Biochemist: What are the two sequences?

Structural biologist: The target is a putative Se/S carrier protein-like domain-containing protein from the Terrabacteria group, possibly just one domain of it: MRAKRPTLVITFPTTTAALSWERQCMERKVPGRLIPVPVTITADCGLAWAMPLAERGRLSEMDGPYSALFEMEL

The starting binder is an antibody Fv, with heavy (HC) and light (LC) chains each numbered sequentially: VH: QVQLQESGPGLVKPSETLSLTCAVSGHPMSRGVSWGWIRQPPGRGLEWIGSIFYTGYAYTNPSLKSRATISVDTSKNQFSLKLNSVTAADTAVYYCARHDLAIMAFDYWGQGTLVTVSS VL: DIQLTQSPSFLSASVGDRVTIICRASQGIFKYLAWYQQKPGKAPKLLIYAASNLQSGVPSRFSGSGSGTEFTLTISSLQPEDFATYYCQQGLTSHPTFGQGTKVEIK

Folding the sequences together gives this model.
């Protein structure tokens, strides 16, 4: 069983917004990955960005769009 | 230091369009923040109208039934609000403000401008 | 939409009193809550972000606490310049919402 870690999960209004967010992160080397939206979250789009919660400060490097932020163990 | 200043007509007739511009100085429009409009009817609370990222992506309060349009002109370091089909209920002080994504709050505000909707 | 309800809506206190204002959210918002002070005729001023972080330039008598659905703004020793209306704001979603406000009057 993989150890769960404090994770920041970001949801998006559209798949295009989620892909744009991933592109920005890849370009700027912000750690994280796209995941299927966790079952406990209601969102308009089925993709979410998962990143270490400790890296939350990297949001100062980001541009929208986004919908909401969630903190969870994944 | 970031400064925001609202400008536009203080009196608008019912059914017409309210137009405001916010001039931003001391900070280039860039990633990590969004630019918002918030209003406050006299003696009442604060209502977020909408926000825009410098790339032009805008989102607005659903309660305004898509009457609000927000735009940005990065060459002038300005962003704007248009609110269509106004009524007396749209009379308020209108603020522009910077929303900082790292803190998820509005850290800089303009001084506000009163817009009165009256015949 | 996430609704924020402040209590009390109005309070009257003396200089030097400890003042507590509560903000309750209609759903969990983790710690993504901000507090603002607004004096008559002025724009709101950010006091607290992320529930408990004091904004630069804000006096240390202001503090915030809470997570989930209940949050508290505390003024440890009320000063005459603290006469104002206080608002909470949720930062969980890209569509921020505000509480209805708490007016603090100084006796």
């Amino acid at each position: 069983m993989r150890a769960k870690r404090p994770t920041l999960v970001i949801t998006f209004p559209t798949t295009t917004a989620a892909l744009s967010w991933e592109r920005q992160c890849m370009e700027r080397k912000v750690p994280g990955r796209l995941i299927p939206v966790p079952v406990t979250i209601t969102a308009d789009c089925g993709l979410a960005w998962a990143m270490p919660l400790a890296e939350r400060g990297r949001l100062s490097e980001m541009d929208g769009p986004y919908s909401a932020l969630f903190e969870m163990e994944l | 230091q970031v400064q925001l200043q609202e400008s536009g007509p203080g009196l608008v007739k019912p059914s017409e369009t309210l137009s405001l511009t916010c001039a931003v100085s001391g900070h280039p429009m860039s990633r990590g923040v969004s630019w918002g409009w918030i209003r406050q009817p006299p003696g009442r609370g604060l209502e977020w109208i909408g926000s825009i990222f410098y790339t032009g992506y805008a989102y607005t309060n659903p309660s305004l039934k898509s009457r609000a349009t927000i735009s940005v002109d990065t060459s002038k370091n300005q962003f704007s609000l248009k609110l269509n089909s106004v009524t007396a209920a749209d009379t308020a002080v209108y603020y522009c403000a910077r929303h900082d994504l790292a803190i998820m709050a509005f850290d800089y505000w303009g001084q506000g401008t009163l817009v009165t909707v009256s015949s | 939409d996430i609704q924020l309800t402040q209590s009390p809506s109005f309070l009257s206190a003396s200089v030097g009193d400890r003042v507590t204002i509560i903000c309750r959210a209609s759903q969990g918002i983790f710690k993504y809550l901000a507090w603002y002070q607004q004096k008559p005729g002025k724009a709101p001023k950010l006091l607290i972000y992320a529930a408990s972080n004091l904004q630069s330039g804000v006096p240390s008598r202001f503090s915030g606490s809470g997570s989930g659905t209940e949050f508290t703004l505390t003024i440890s020793s009320l000063q005459p310049e603290d006469f104002a209306t206080y608002y909470c704001q949720q930062g969980l979603t890209s569509h921020p919402t505000f509480g209805q406000g708490t007016k603090v009057e100084i006796k």

Biochemist: Where is the site?

Structural biologist: It mainly follows the target from a helix at R56 to E61, through a loop at M62 to Y66, into a strand at S67 to E71. The HC covers the loop and the LC lies along the strand. All structures and binding effects here are computed predictions, not experimental findings.

Biochemist: What does LC K31S do, in CDR-L1?

Structural biologist: It is predicted to strengthen binding, so it enters the parent sequence. The lysine forms a salt bridge with target E71, whereas serine makes no steady contact. The contacts don't explain the gain, though exposed salt bridges often barely repay the cost of shedding water.

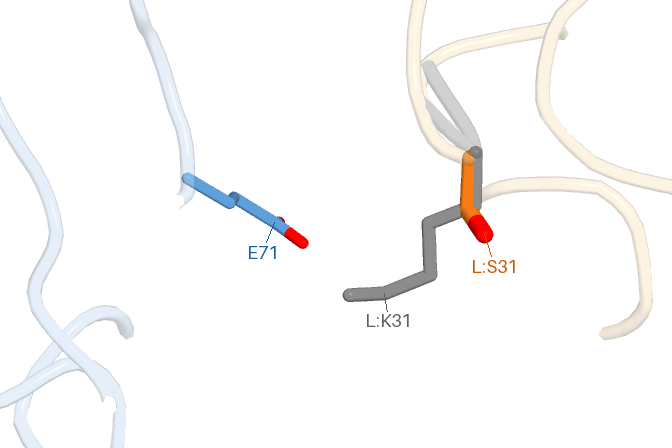
LC K31S beside target E71, with the old side chain gray, the new one orange and target residues blue. Here and below, any dashes link polar atoms that lie close in one sampled model; the description keeps to bonds found in a majority of the models.

Biochemist: And next door, LC Y32F?

Structural biologist: That is a large predicted loss. Tyrosine rests against target R56, L69 and E71 and hydrogen-bonds to E71. Phenylalanine loses that bond and the R56 contact, which suggests the polar tip matters.

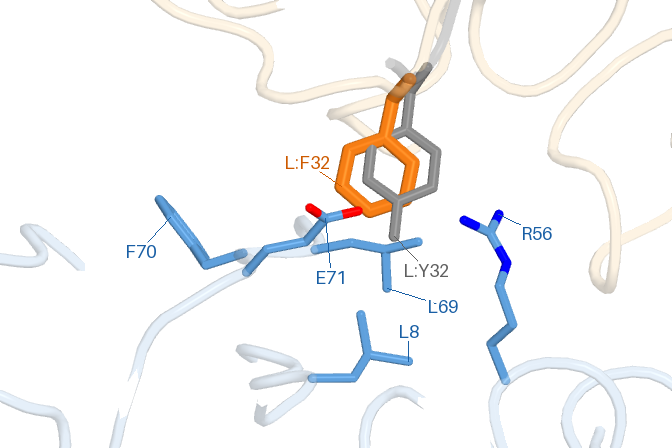
LC Y32F with target R56, L69 and E71.

Biochemist: How does LC S94K fare, in CDR-L3?

Structural biologist: It ranks far worse. Serine nestles against target Y66 and S67, hydrogen-bonding to their backbone, and its own backbone pairs with S67. Lysine keeps the packing and pairing but loses the other bonds, while LC Y32 gains one to target R56. A long, charged chain may fit poorly so near the target backbone.

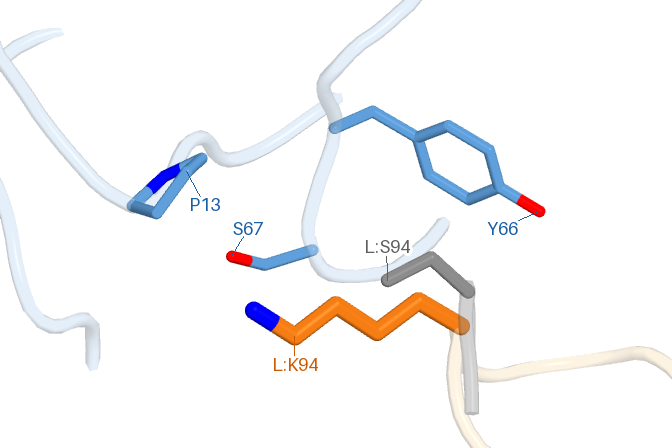
LC S94K with target P13, Y66 and S67.

Biochemist: What about the opposite charge, LC S94E?

Structural biologist: It too is expected to hurt badly. Glutamate yields no reliable pose to compare with serine's. Since both charges do poorly, the sign of the charge is probably not the issue.

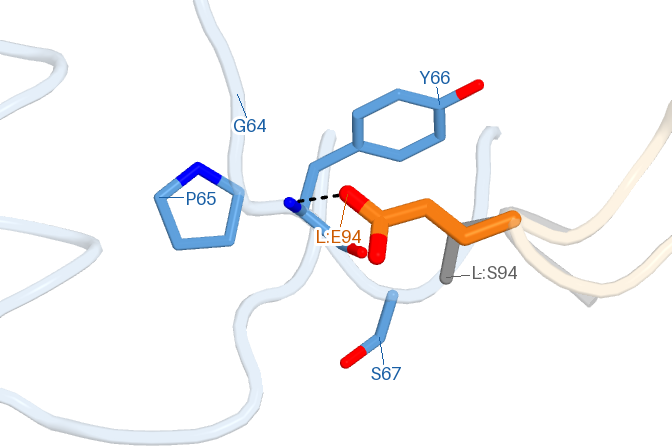
LC S94E beside the target stretch from G64 to S67.

Biochemist: What happens with LC Y32R?

Structural biologist: Predicted binding is about unchanged, and tyrosine stays. Arginine gives up target R56 but still lies against L69 and E71, and a salt bridge replaces the hydrogen bond to E71. A polar partner for that carboxylate seems more important than a ring.

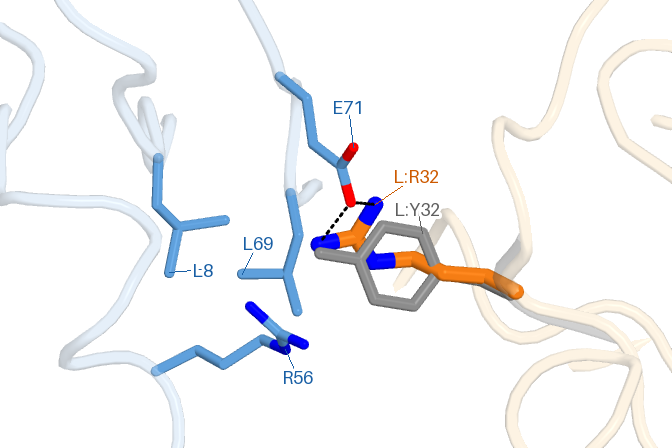
LC Y32R with target R56, L69 and E71.

Biochemist: What about HC M104Q, in CDR-H3?

Structural biologist: It is a predicted gain and is carried forward. Methionine simply packs against target Y66 and L69. Glutamine, similar in length, keeps the L69 contact and hydrogen-bonds to Y66, so its amide probably suits this partly polar spot better.

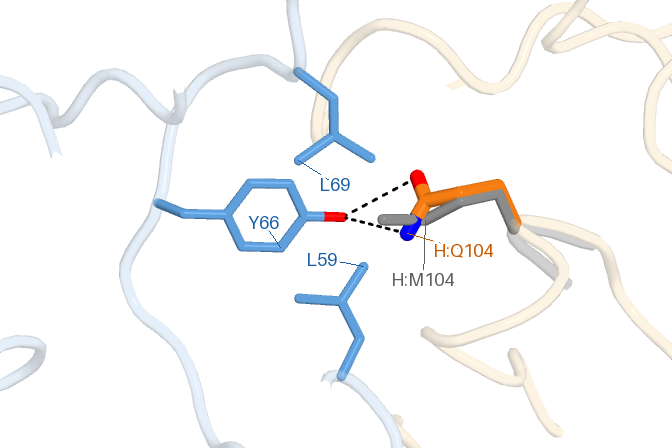
HC M104Q with target L59, Y66 and L69.

Biochemist: And LC S94A?

Structural biologist: The mutant ranks about level, so serine remains. Alanine keeps the packing on target Y66 and S67 and the backbone pairing with S67, but lacks the hydroxyl's bonds. Those look dispensable, which points to size as the trouble with lysine and glutamate.

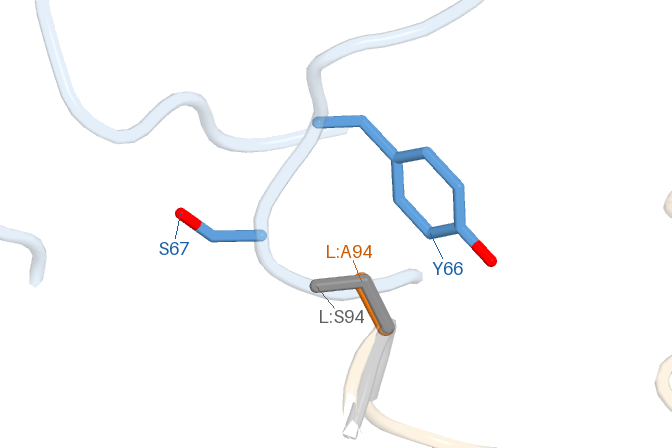
LC S94A with target Y66 and S67.

Biochemist: What does LC F30Y do, in CDR-L1?

Structural biologist: It makes little predicted difference and is not kept. Either ring lies against target F70 and E71. Tyrosine adds a hydrogen bond to the E71 backbone, which may merely replace one to water.

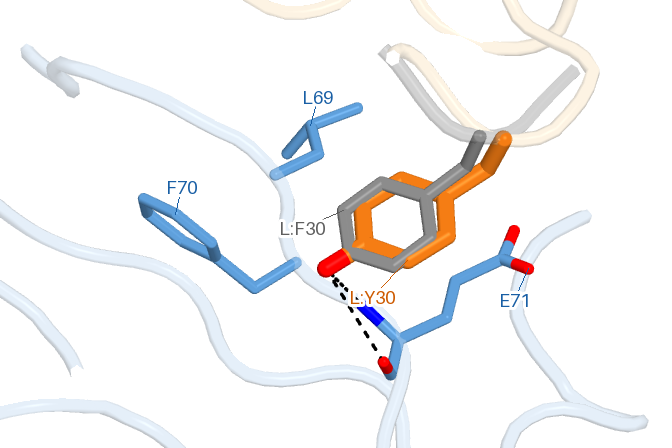
LC F30Y with target L69, F70 and E71.

Biochemist: How about HC Y59V, in CDR-H2?

Structural biologist: It is expected to be neutral, and the parent sequence stands. Tyrosine only grazes target Y66 and valine has no lasting contact, so there seems little to lose.

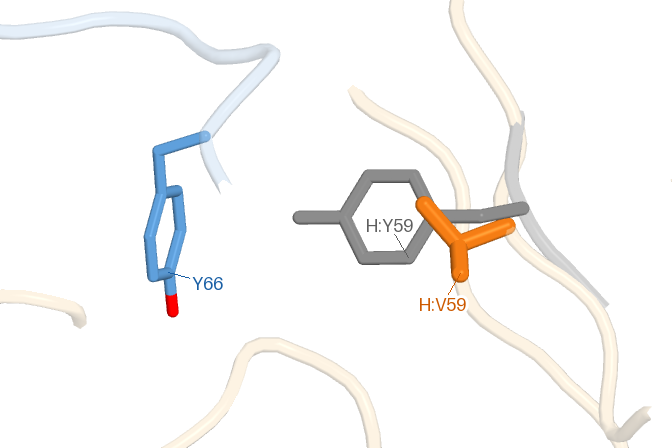
HC Y59V near target Y66.

Biochemist: And HC L101P, in CDR-H3?

Structural biologist: That is predicted to weaken binding sharply. Leucine packs on target Y66, while proline touches target L59 instead. HC F53 also loses target Y66, and HC R31 loses target E61. Proline's short, rigid ring may reshape the loop and unsettle its neighbours.

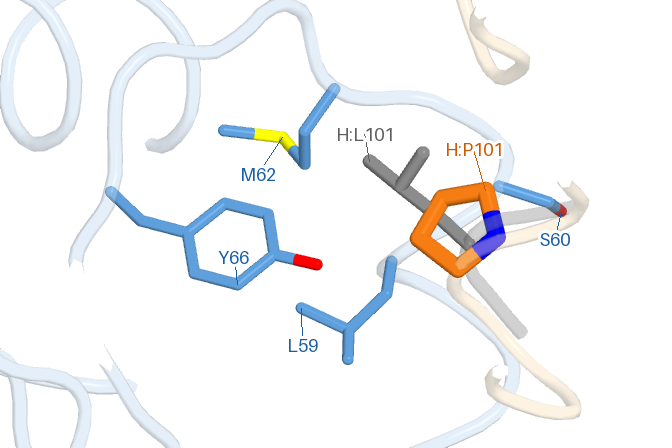
HC L101P with target L59, M62 and Y66.

Biochemist: What about LC Y32F again, now with HC Q104 in the parent sequence?

Structural biologist: It ranks worse, though less severely than before. This time phenylalanine keeps the packing on target R56, L69 and E71 but again loses the hydrogen bond to E71. LC S31 picks up a bond to that glutamate, perhaps compensating in part.

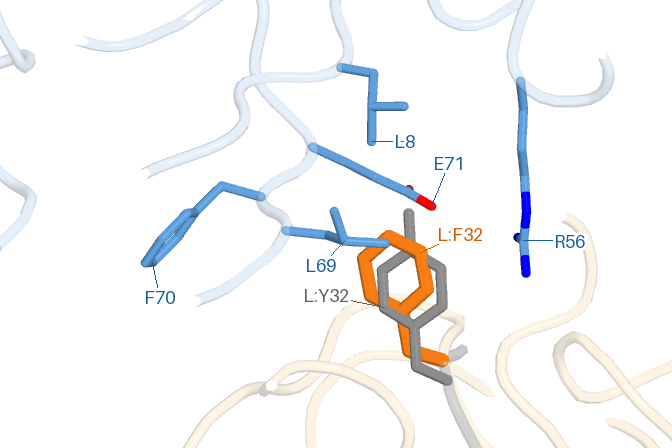
LC Y32F with target R56, L69, F70 and E71.

Biochemist: What comes of HC Y57G, in CDR-H2?

Structural biologist: The prediction hardly moves, and tyrosine is retained. Glycine gives up the ring's contact with target P65, but HC F53 now reaches that proline and HC R31 meets target D63. The neighbours may make up the difference.

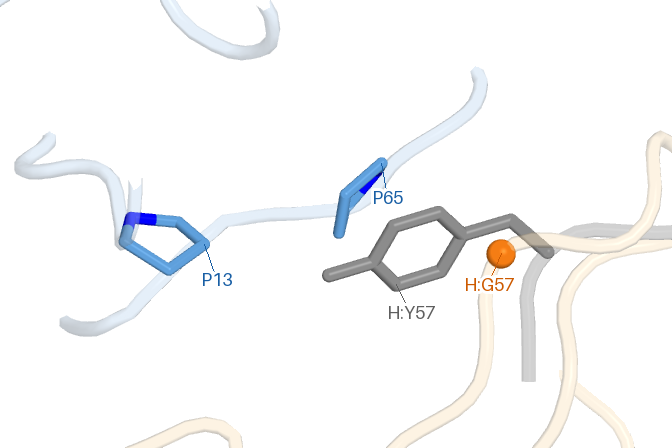
HC Y57G with target P13 and P65.

Biochemist: And LC S94F?

Structural biologist: It is a large predicted loss. Phenylalanine keeps the backbone pairing with target S67 and extends the packing from Y66 and S67 to P65. However, serine's other hydrogen bonds go, and HC F53 loses target Y66. Since alanine is tolerated, crowding is the likely cause.

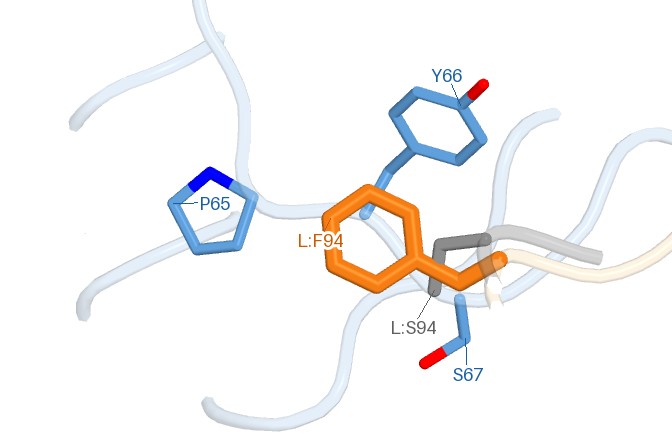
LC S94F with target P65, Y66 and S67.

Biochemist: How does LC L92H fare, in CDR-L3?

Structural biologist: It is expected to help, and it joins the parent sequence. Leucine contributes only a backbone-to-backbone hydrogen bond with target L69. Histidine keeps that, adds another bond to the L69 backbone and packs on target F70. A polar ring plausibly suits a strand edge beside an aromatic residue.

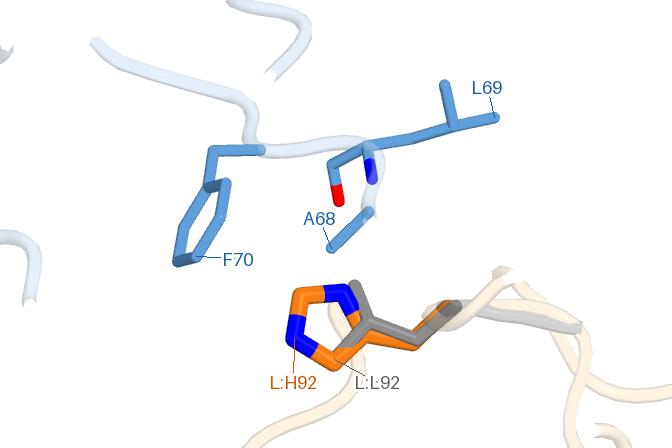
LC L92H with target A68, L69 and F70.

Biochemist: What about HC F53E, in CDR-H2?

Structural biologist: It ranks about the same and is not adopted. Phenylalanine covers target D63, G64 and Y66. Glutamate touches G64 and hydrogen-bonds to its backbone, but sits near the like charge of D63, and HC Y54 loses its contact with that aspartate. Meanwhile HC Y59 settles against target P65 and Y66, bonding to the Y66 backbone, so gains and losses may cancel.

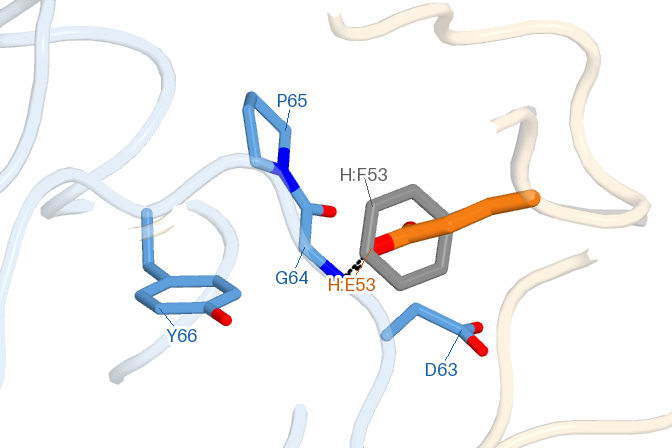
HC F53E with target D63, G64, P65 and Y66.

Biochemist: And LC F30R?

Structural biologist: It is predicted to weaken binding greatly. Phenylalanine rests on target F70 and E71, whereas arginine cannot be placed with confidence, so its contacts offer no explanation. With tyrosine tolerated, I infer that this position favors an aromatic ring.

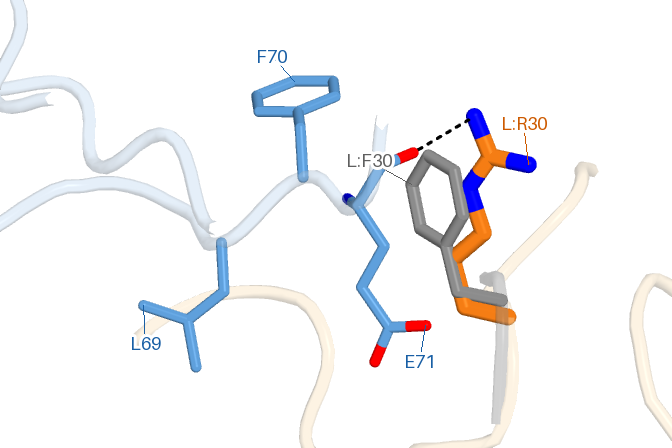
LC F30R with target L69, F70 and E71.

Biochemist: What does HC L101S do?

Structural biologist: It is expected to hurt. In this parent sequence leucine packs on target L59 and Y66, which serine only brushes, and HC F53 again loses Y66. New contacts, from HC Y59 to target P65 and Y66 and from HC A102 to target G57, apparently don't compensate. Together with proline, this suggests a need for a sizeable hydrophobic side chain.

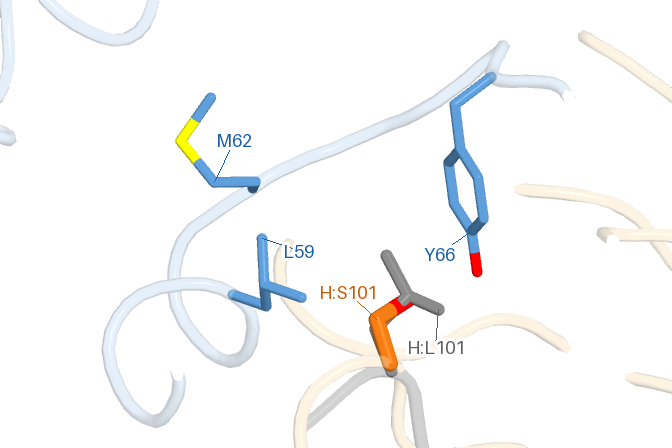
HC L101S with target L59, M62 and Y66.

Biochemist: Which design is best overall?

Structural biologist: The one carrying LC K31S, HC M104Q and LC L92H. It ranks far better than the start, and its predicted interface is confident: VH: QVQLQESGPGLVKPSETLSLTCAVSGHPMSRGVSWGWIRQPPGRGLEWIGSIFYTGYAYTNPSLKSRATISVDTSKNQFSLKLNSVTAADTAVYYCARHDLAIQAFDYWGQGTLVTVSS VL: DIQLTQSPSFLSASVGDRVTIICRASQGIFSYLAWYQQKPGKAPKLLIYAASNLQSGVPSRFSGSGSGTEFTLTISSLQPEDFATYYCQQGHTSHPTFGQGTKVEIK

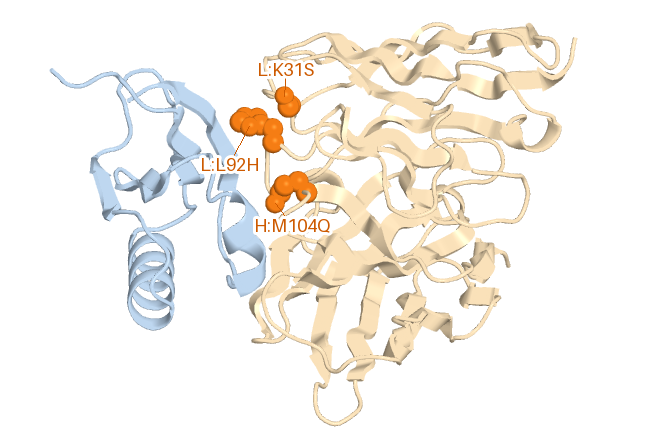
The final complex, with the target pale blue, the binder pale orange and side chains that differ from the start as orange spheres.

Biochemist: So what does this target want from a binder?

Structural biologist: The predictions favor a close fit along target Y66 to E71. On the LC, that means an aromatic ring at 30 against target F70, a hydrogen-bond donor such as tyrosine or arginine at 32 for target E71, and serine over lysine at 31. LC 92 and 94 pair with the target backbone, with histidine favored at 92 and a small residue, serine or alanine, at 94. On the HC, the predictions favor leucine at 101 against target L59 and Y66, and glutamine at 104 bonding to Y66. HC 53, 57 and 59 each tolerate the one substitution tried. The changes they disfavor are bulky or charged residues at LC 94, phenylalanine at LC 32, arginine at LC 30, and proline or serine at HC 101.